The target is a virion structural protein from an unclassified Caudoviricetes virus.

Target sequence: MYFGNFENEQDVISEFGLTNGELDNATILFAWYEYEDYSGSAFVLFERDGKYYEVHGSHCSCYGLSPGSGGDNQWDPEECSVESLKKTTQNSYYLHGVRPAWEKFLASLDEQVKS

Starting minibinder sequence: GKRYIYFILEYEHKGELYEIREEVEVEEDGDPVEVVRKDFDKIYEELINLGVSKKSMMDVIHQFNEVIKELRQ

Predicted complex (target, then binder):
């Protein structure tokens, strides 16, 4: 599921500047990139080897989620769970633009994990 | 005359909630988006330097994008 400035997996790859196979054997489950002028925030949830990973990025420059001046990109996956996602995203502002879709997806994921 | 743009940004840092209250002066013929953006760029860098978490920075960005959208209406 892709939202905002992410329309597909390739958009995630290009925006984060992923050139080292960071999504090899991974399945993107939910991707949201809110971008206005030069500032944005990005949230990606993916699954790899039976585990869930979340990625958070933000920027206040036209270089976006990947630096134009030689720094590292913002791709820093952290392992998470459905339960941790419920707690950490309950009141997040950055999901406001996709809140109904996120809640529906999370509920579906929760049901899948319990079954 | 001069215009003043007011906005509030909320963020969490080390388990505490903070509020940033900004008053930005814009010249009568000035572009309010451009001036407010300059002010926010400074704030963003200050929060990065303070070590504010990625999740909190995303919340700050969302709130600022809402400010920009309102200025363009």
């Amino acid at each position: 599921m892709y939202f905002g400035n992410f329309e597909n997996e390739q958009d995630v790859i290009s925006e984060f500047g992923l050139t080292n196979g960071e999504l090899d054997n991974a399945t993107i489950l939910f991707a949201w990139y809110e971008y206005e002028d030069y500032s944005g925030s990005a949230f990606v949830l993916f699954e790899r080897d039976g585990k869930y990973y979340e990625v958070h990025g933000s920027h206040c420059s036209c270089y976006g989620l990947s630096p134009g001046s030689g720094g590292d990109n913002q791709w820093d996956p952290e392992e998470c769970s459905v339960e941790s996602l419920k707690k950490t995203t309950q009141n997040s502002y950055y999901l406001h633009g996709v809140r109904p879709a996120w809640e529906k997806f999370l509920a579906s994921l929760d049901e899948q994990v319990k079954s | 005359g001069k215009r003043y743009i007011y906005f509030i940004l909320e963020y969490e840092h080390k388990g505490e909630l903070y509020e940033i209250r900004e008053e930005v002066e814009v010249e009568e013929d000035g572009d309010p988006v451009e001036v407010v953006r300059k002010d926010f760029d400074k704030i963003y860098e200050e929060l990065i330097n303070l070590g504010v978490s990625k999740k909190s920075m995303m919340d700050v960005i969302h709130q600022f994008n809402e400010v920009i959208k309102e200025l363009r209406q």

All structures and binding effects described here are computed predictions, and none has been measured.

Q: How does the Asp41Tyr variant bind compared with the working design, the best so far, which for now is the starting sequence?

A: It is predicted to bind about equally well. Asp41, in the binder's first helix, only grazes target Cys60. Tyrosine rests against that cysteine, but binder Arg37 loses contact with target Tyr38, so the changes may cancel. The swap is not kept.

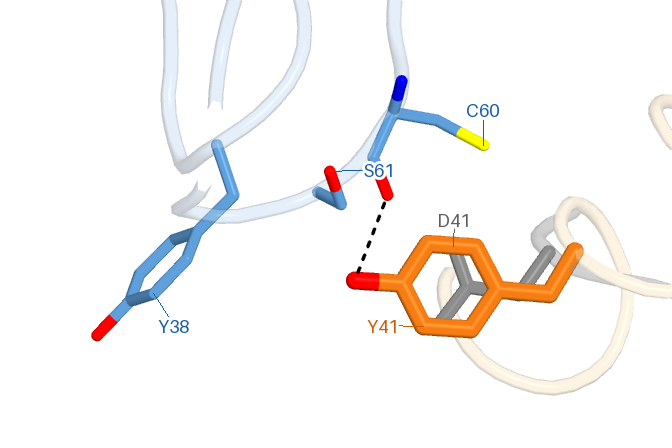
Asp41Tyr near target Tyr38, Cys60 and Ser61, with the old side chain in gray, the new one in orange and target residues in blue. The close-ups each come from a single predicted structure, whose polar contacts are dashed; some don't hold up in repeat predictions, and the text doesn't count them.

Q: Would Met58Ala be a step backward for this binder?

A: No, the prediction is a step forward. Met58, in the second helix, lies against target Ser41, Ala42, Phe43, His56 and Tyr94, while alanine reaches only Tyr94. Its neighbors gain, however: binder Lys54 meets target Gln74, binder Lys55 meets target Tyr94, and binder Ile61 meets target Ser58. A smaller side chain may let the helix settle better. Ala58 joins the working design.

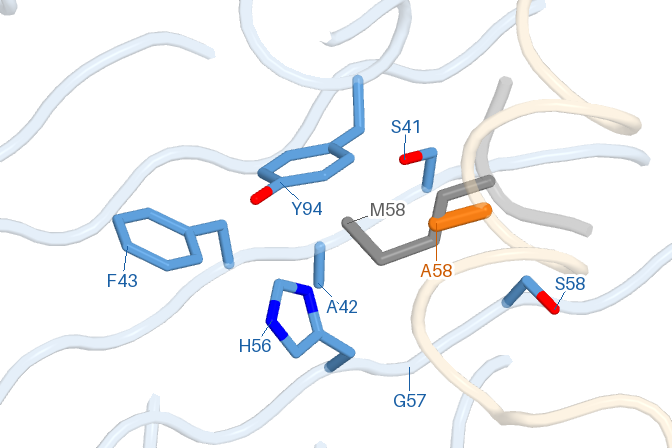
Met58Ala among target Ser41, Phe43, His56 and Tyr94.

Q: Is the Lys54Gln variant going to bind the target worse?

A: Yes, it is predicted to be worse. In the second helix, Lys54 lies along target His56, Gln74 and Asp76. Glutamine keeps His56 and forms hydrogen bonds to target Ser58, but leaves the other two. Those bonds apparently cannot replace a long, positive side chain near an aspartate, so Lys54 stays.

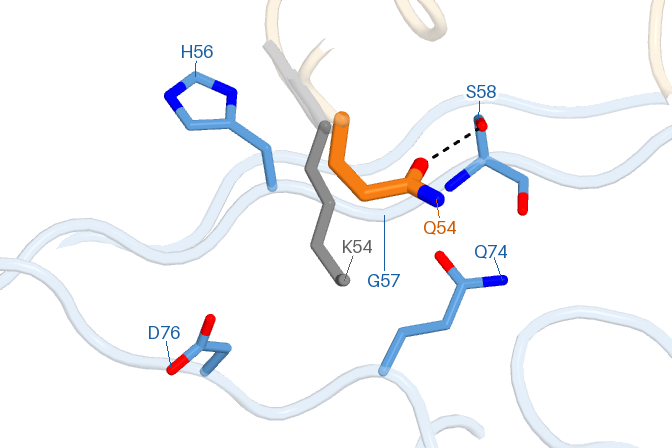
Lys54Gln with target His56, Ser58, Gln74 and Asp76.

Q: How does the Arg37Ile variant compare with the working design?

A: It is expected to bind more weakly. Arg37, in the first helix, donates a hydrogen bond to target Ser39, close to the acidic Glu36 and Asp37. Isoleucine leans on target Tyr38 instead. It offers neither a donor nor a charge, which probably suits this polar patch poorly, and it is dropped.

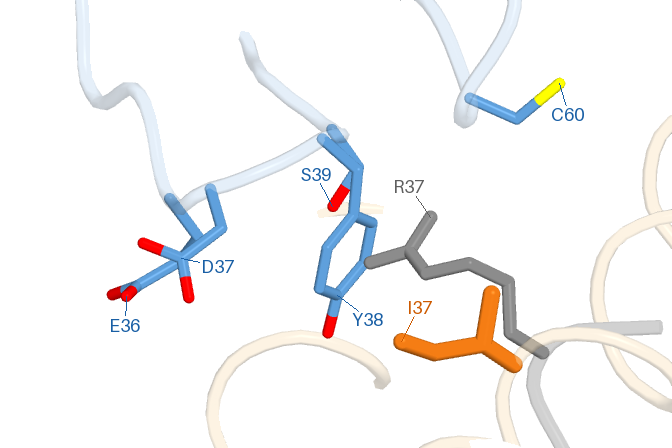
Arg37Ile beside target Asp37, Tyr38 and Ser39.

Q: Would Asn65Leu set this binder back?

A: Yes, predicted binding worsens. From the second helix, Asn65 touches target Glu36 and hydrogen bonds to both the backbone and side chain of target Ser39. Leucine is similar in size and touches target Glu34, Glu36 and Ser39, but its side chain cannot form those bonds. The amide seems to matter more than added nonpolar contact, and Asn65 remains.

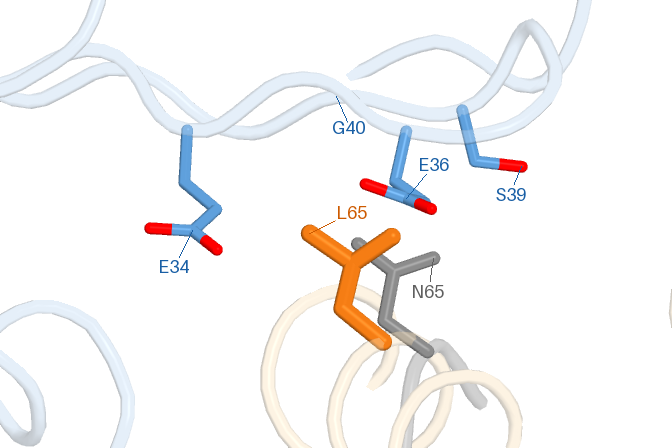
Asn65Leu facing target Glu34, Glu36 and Ser39.

Q: Is the Asp59Trp variant going to bind worse?

A: Yes, far worse in the prediction. Asp59, in the second helix, rests on target Tyr93 and hydrogen bonds to the backbone of Tyr93 and Tyr94. With tryptophan, the binder cannot be placed reliably, so its new contacts are unknown. A bulky ring plausibly crowds a spot where a small carboxylate fits against the backbone. Asp59 is retained.

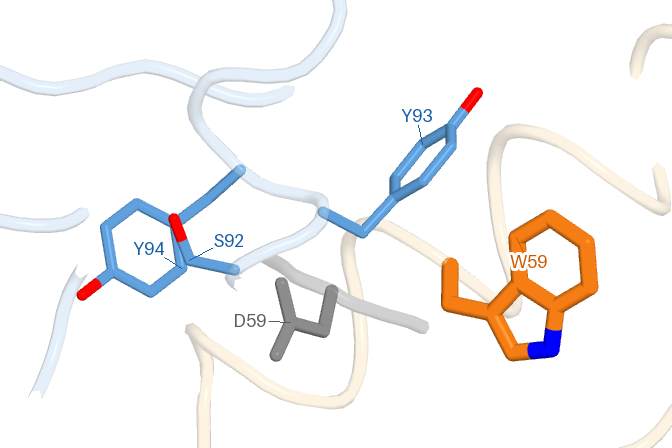
Asp59Trp near target Ser92, Tyr93 and Tyr94.

Q: How does the Arg37Asp variant bind relative to the working design?

A: Its modelled binding is weaker. The first helix gives up arginine's hydrogen bond to target Ser39, and the aspartate touches target Tyr38 and bonds to target Ser61. Elsewhere, binder Arg72 loses its salt bridge to target Glu36. A short, negative side chain is probably a poor match for this acidic neighborhood, and the swap is set aside.

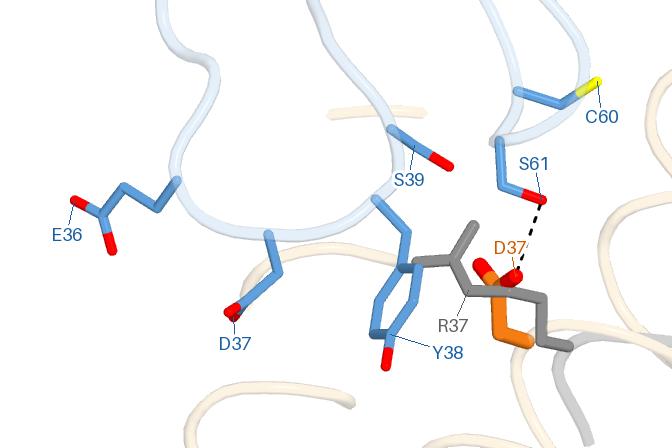
Arg37Asp with target Asp37, Tyr38, Ser39 and Ser61.

Q: Would Val36Ala be a step backward?

A: No, it is a predicted step forward. Neither side chain at this first-helix position makes steady contact with the target. Binder Asn65 and Ile68 gain contact with target Ser39 and Glu36, respectively, while binder Lys54 loses target Gln74. The effect may be indirect, perhaps because alanine favors helices, but the contacts do not settle it. Ala36 is carried forward.

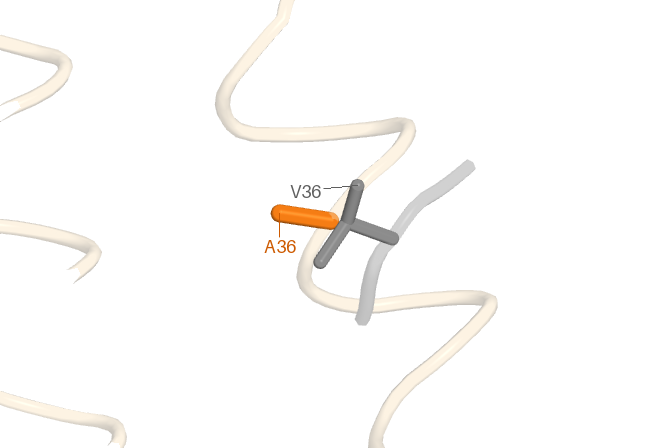
Val36Ala, with no target residue close enough to be drawn.

Q: Is the Arg37Gln variant going to bind the target worse?

A: Yes, the prediction is worse. In the current working design, Arg37 lies against target Asp37 and Tyr38, forms a salt bridge with that aspartate, and hydrogen bonds to target Ser39. Glutamine preserves the Tyr38 contact and the Ser39 bond but loses the bridge. This suggests that hydrogen bonding alone is not enough and that the positive charge matters. Arg37 stays.

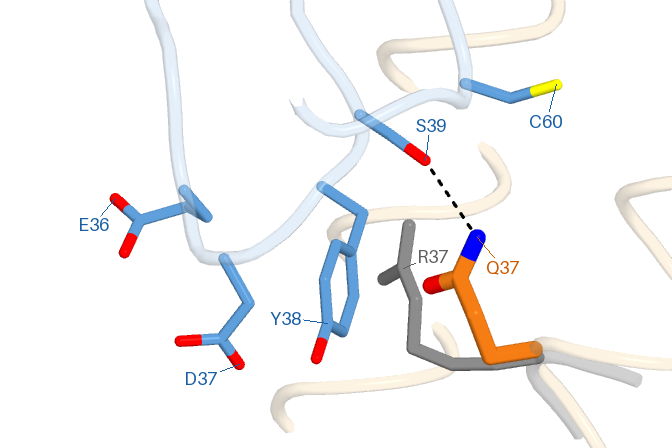
Arg37Gln next to target Asp37, Tyr38 and Ser39.

Q: How does the His62Val variant compare with the working design?

A: It is predicted to bind more tightly. His62, in the second helix, hydrogen bonds to target Glu34 and touches target Tyr93 and His96. Valine gives up Glu34 and His96 and sits against Tyr93 and Tyr94. A compact nonpolar group may suit these rings well enough to outweigh the lost bond. Val62 enters the working design.

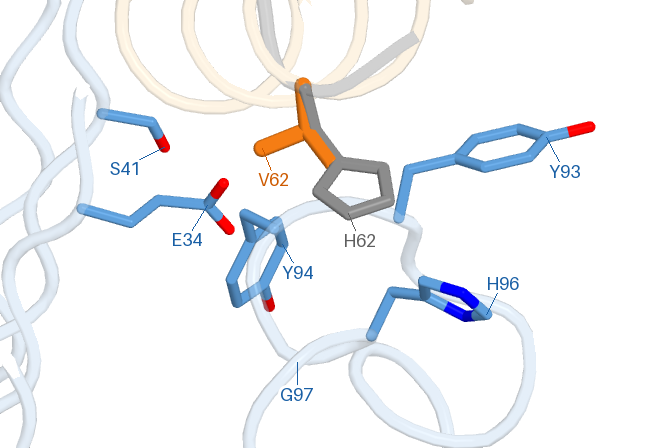
His62Val among target Glu34, Tyr93, Tyr94 and His96.

Q: Would Lys55Arg together with Ile61Val be a step backward?

A: No, the pair improves computed binding. Both sit in the second helix. Arginine keeps lysine's salt bridge to target Glu54 and its contacts with target His56 and Tyr94, and also reaches target Thr88. Valine stays against target Ser39, Gly40 and Ser58 but no longer touches Ser41. Longer reach at one site or less bulk at the other could help, and this step cannot separate them. Both swaps are kept.

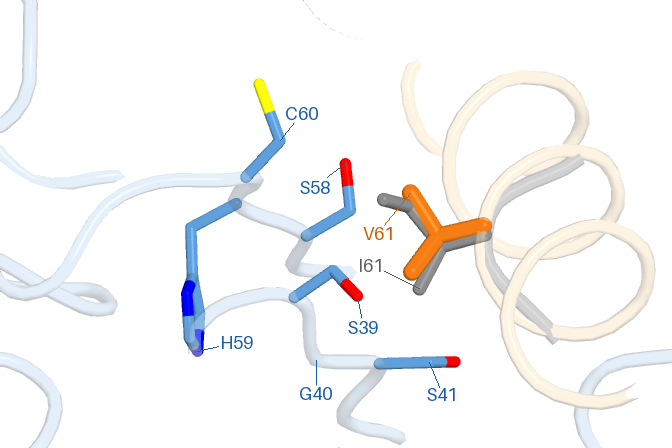
Ile61Val over target Ser39, Gly40, Ser41 and Ser58.

Q: Is the variant with Glu10Lys and Phe40Tyr going to bind worse?

A: Yes, it is expected to be worse. Glu10, in the binder's first strand, hydrogen bonds to target Tyr93, which lysine hardly reaches. Phe40, in the first helix, rests on target Cys60, whereas tyrosine only brushes Cys60 and Ser39. Either the lost bond or the looser ring contact could be responsible. Neither swap is adopted.

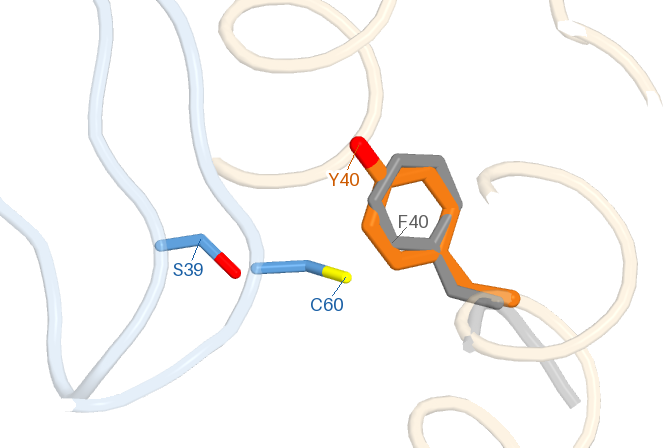
Phe40Tyr near target Ser39 and Cys60.

Q: How does the variant with Arg55Tyr and Phe64Trp compare with the working design?

A: It is predicted to bind much more weakly. Tyrosine keeps arginine's contacts with target His56, Thr88 and Tyr94 but loses the salt bridge to target Glu54, and binder Lys54 slips off target Gln74 and Asp76. Further along the second helix, tryptophan skims target Ser39 just as phenylalanine does. The missing charge is a likely cause, though tryptophan's bulk may contribute. Both are discarded.

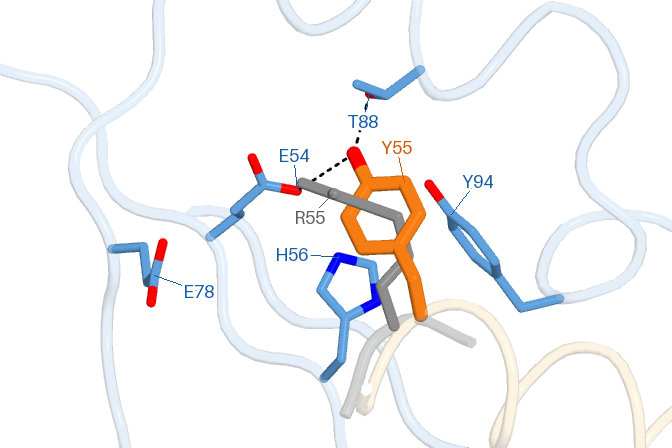
Arg55Tyr with target Glu54, His56, Thr88 and Tyr94.

Q: Would Glu10Gln together with Tyr44Phe set the binder back?

A: Yes, predicted binding worsens sharply. On the first strand, glutamine preserves the hydrogen bond to target Tyr93. In the first helix, phenylalanine still lies on target Ser58, His59 and Cys60, but lacks the hydroxyl that bonds Tyr44 to the backbone and side chain of Ser58. That loss looks the likelier explanation, although Glu10 loses its charge in the same step. Neither swap is kept.

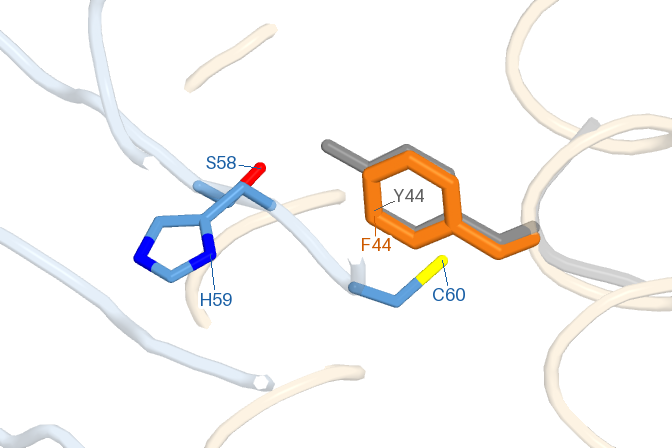
Tyr44Phe against target Ser58, His59 and Cys60.

Q: Is the Lys54Glu variant going to bind the target worse?

A: Yes, it is modelled as far worse. Glutamate still touches target His56 and Asp76, but loses Gln74 and puts a negative charge beside Asp76. Repulsion would explain why reversing the charge here is a large setback, where neutral glutamine is a more moderate one. The working design keeps Lys54.

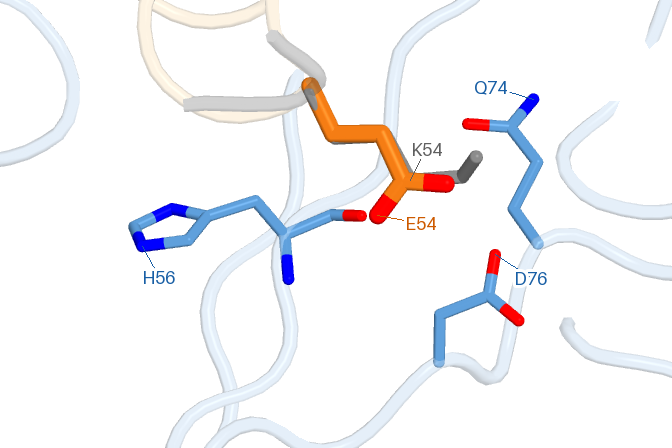
Lys54Glu beside target His56, Gln74 and Asp76.

Q: How does the Arg55Gln variant bind relative to the working design?

A: Weaker binding is predicted. Glutamine hydrogen bonds to target Glu54 and His56 and still touches Tyr94, but it forms no salt bridge and falls short of Thr88. A neutral polar group seems only a partial substitute for arginine's charge and length, so Arg55 remains.

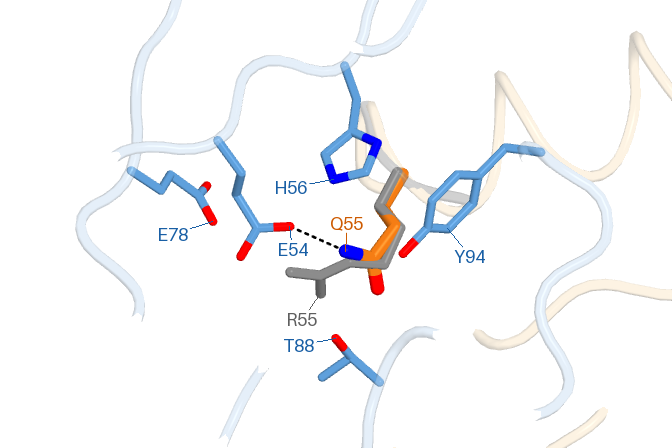
Arg55Gln facing target Glu54, His56, Thr88 and Tyr94.

Q: Would Arg37Glu be a step backward?

A: Yes, computed binding declines. Arginine bridges to target Asp37 and hydrogen bonds to target Ser39 and the backbone of Glu36. Glutamate loses all of this and simply rests on target Tyr38. Like isoleucine, aspartate and glutamine, it lacks the positive charge that this acidic patch appears to favor. The swap is dropped.

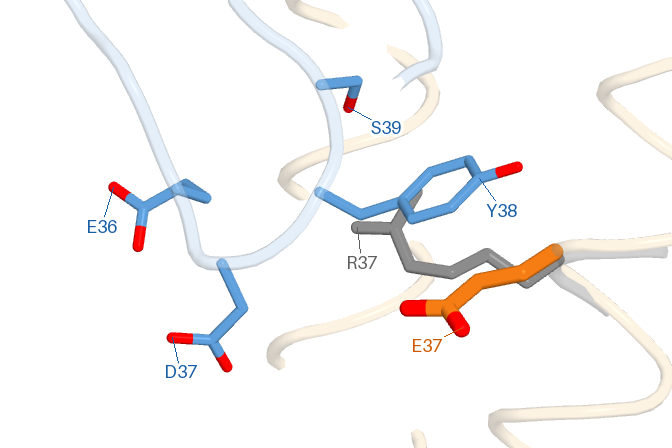
Arg37Glu near target Glu36, Asp37, Tyr38 and Ser39.

Q: Is the Arg55Leu variant going to bind worse?

A: Yes, the prediction is far worse. Arginine pairs with target Glu54 while lying along His56, Thr88 and Tyr94, and the leucine variant yields no trustworthy bound arrangement. Leucine offers neither arginine's charge nor glutamine's hydrogen bonds, which may explain the size of the loss. Arg55 is retained.

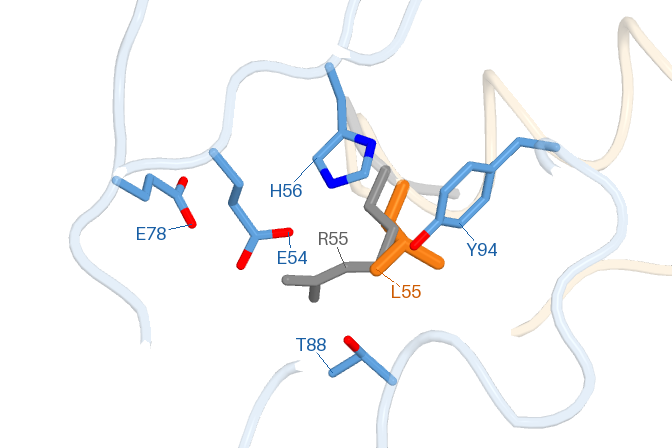
Arg55Leu with target Glu54, His56, Thr88 and Tyr94.

Q: How does the variant with Lys54Arg and Val62Phe compare with the working design?

A: It is expected to bind more weakly. Arginine keeps lysine's contacts and adds a hydrogen bond to target Gln74 and a salt bridge to target Asp76. Phenylalanine spreads beyond Tyr93, valine's partner here, to target Glu34, Tyr94 and His96. These gains do not explain the outcome. Binder Glu66 does come close to the like-charged target Glu34, and the larger ring may crowd the second helix, but neither swap can be blamed alone. Both are left out.

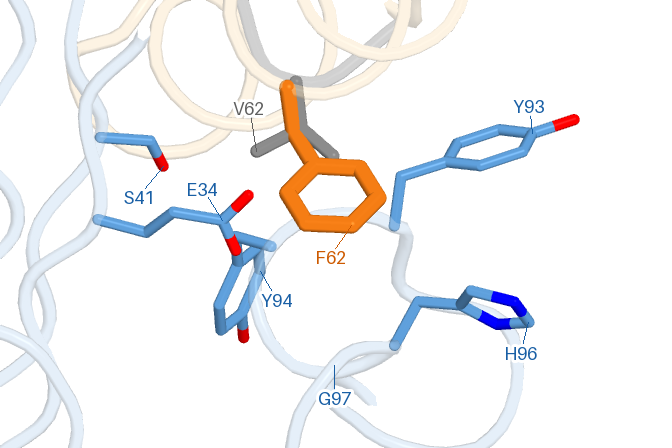
Val62Phe among target Glu34, Tyr93, Tyr94 and His96.

The best design overall carries Val36Ala, Lys55Arg, Met58Ala, Ile61Val and His62Val. It is predicted to bind far better than the start, with a confidently modelled interface.

Final sequence: GKRYIYFILEYEHKGELYEIREEVEVEEDGDPVEVARKDFDKIYEELINLGVSKRSMADVVVQFNEVIKELRQ

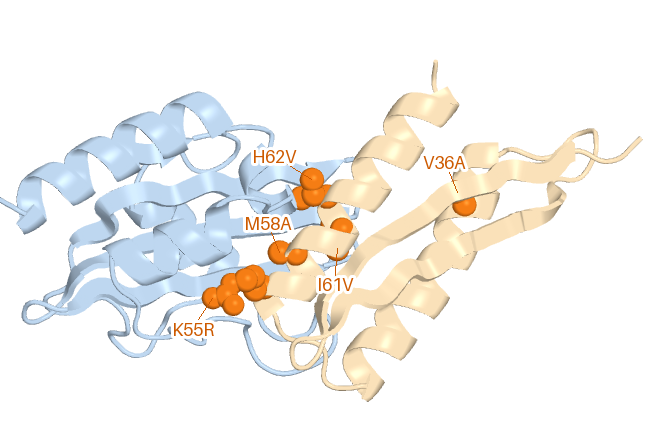
The whole final complex, with the target in pale blue, the binder in pale orange and the side chains that differ from the start as orange spheres.

Against this target, the predictions favor long, positive side chains facing its acidic residues: binder Arg37 by target Asp37, binder Lys54 by target Asp76, and binder Arg55 by target Glu54. Every variant that removes or reverses one of these charges fares worse.

They also favor well-placed hydrogen bonds, from binder Asp59 to the backbone of target Tyr93 and Tyr94 and from binder Asn65 to target Ser39. Binder Tyr44 bonding to target Ser58 probably belongs with them, although it is only changed as part of a pair. The same caution applies to binder Glu10 at target Tyr93 and binder Phe40 at target Cys60. Binder Ile68, Lys69 and Arg72 complete the interface around target Glu36 and Asp37, but are untested.

In the middle of the second helix, the predictions prefer small nonpolar side chains, with alanine at binder position 58, valine at 62 and possibly valine at 61. Alanine is also favored at 36, away from direct contact. They argue against a bulky ring at 59, against trading hydrogen bonds at 65 for nonpolar packing, and against enlarging side chains merely to touch more of the target.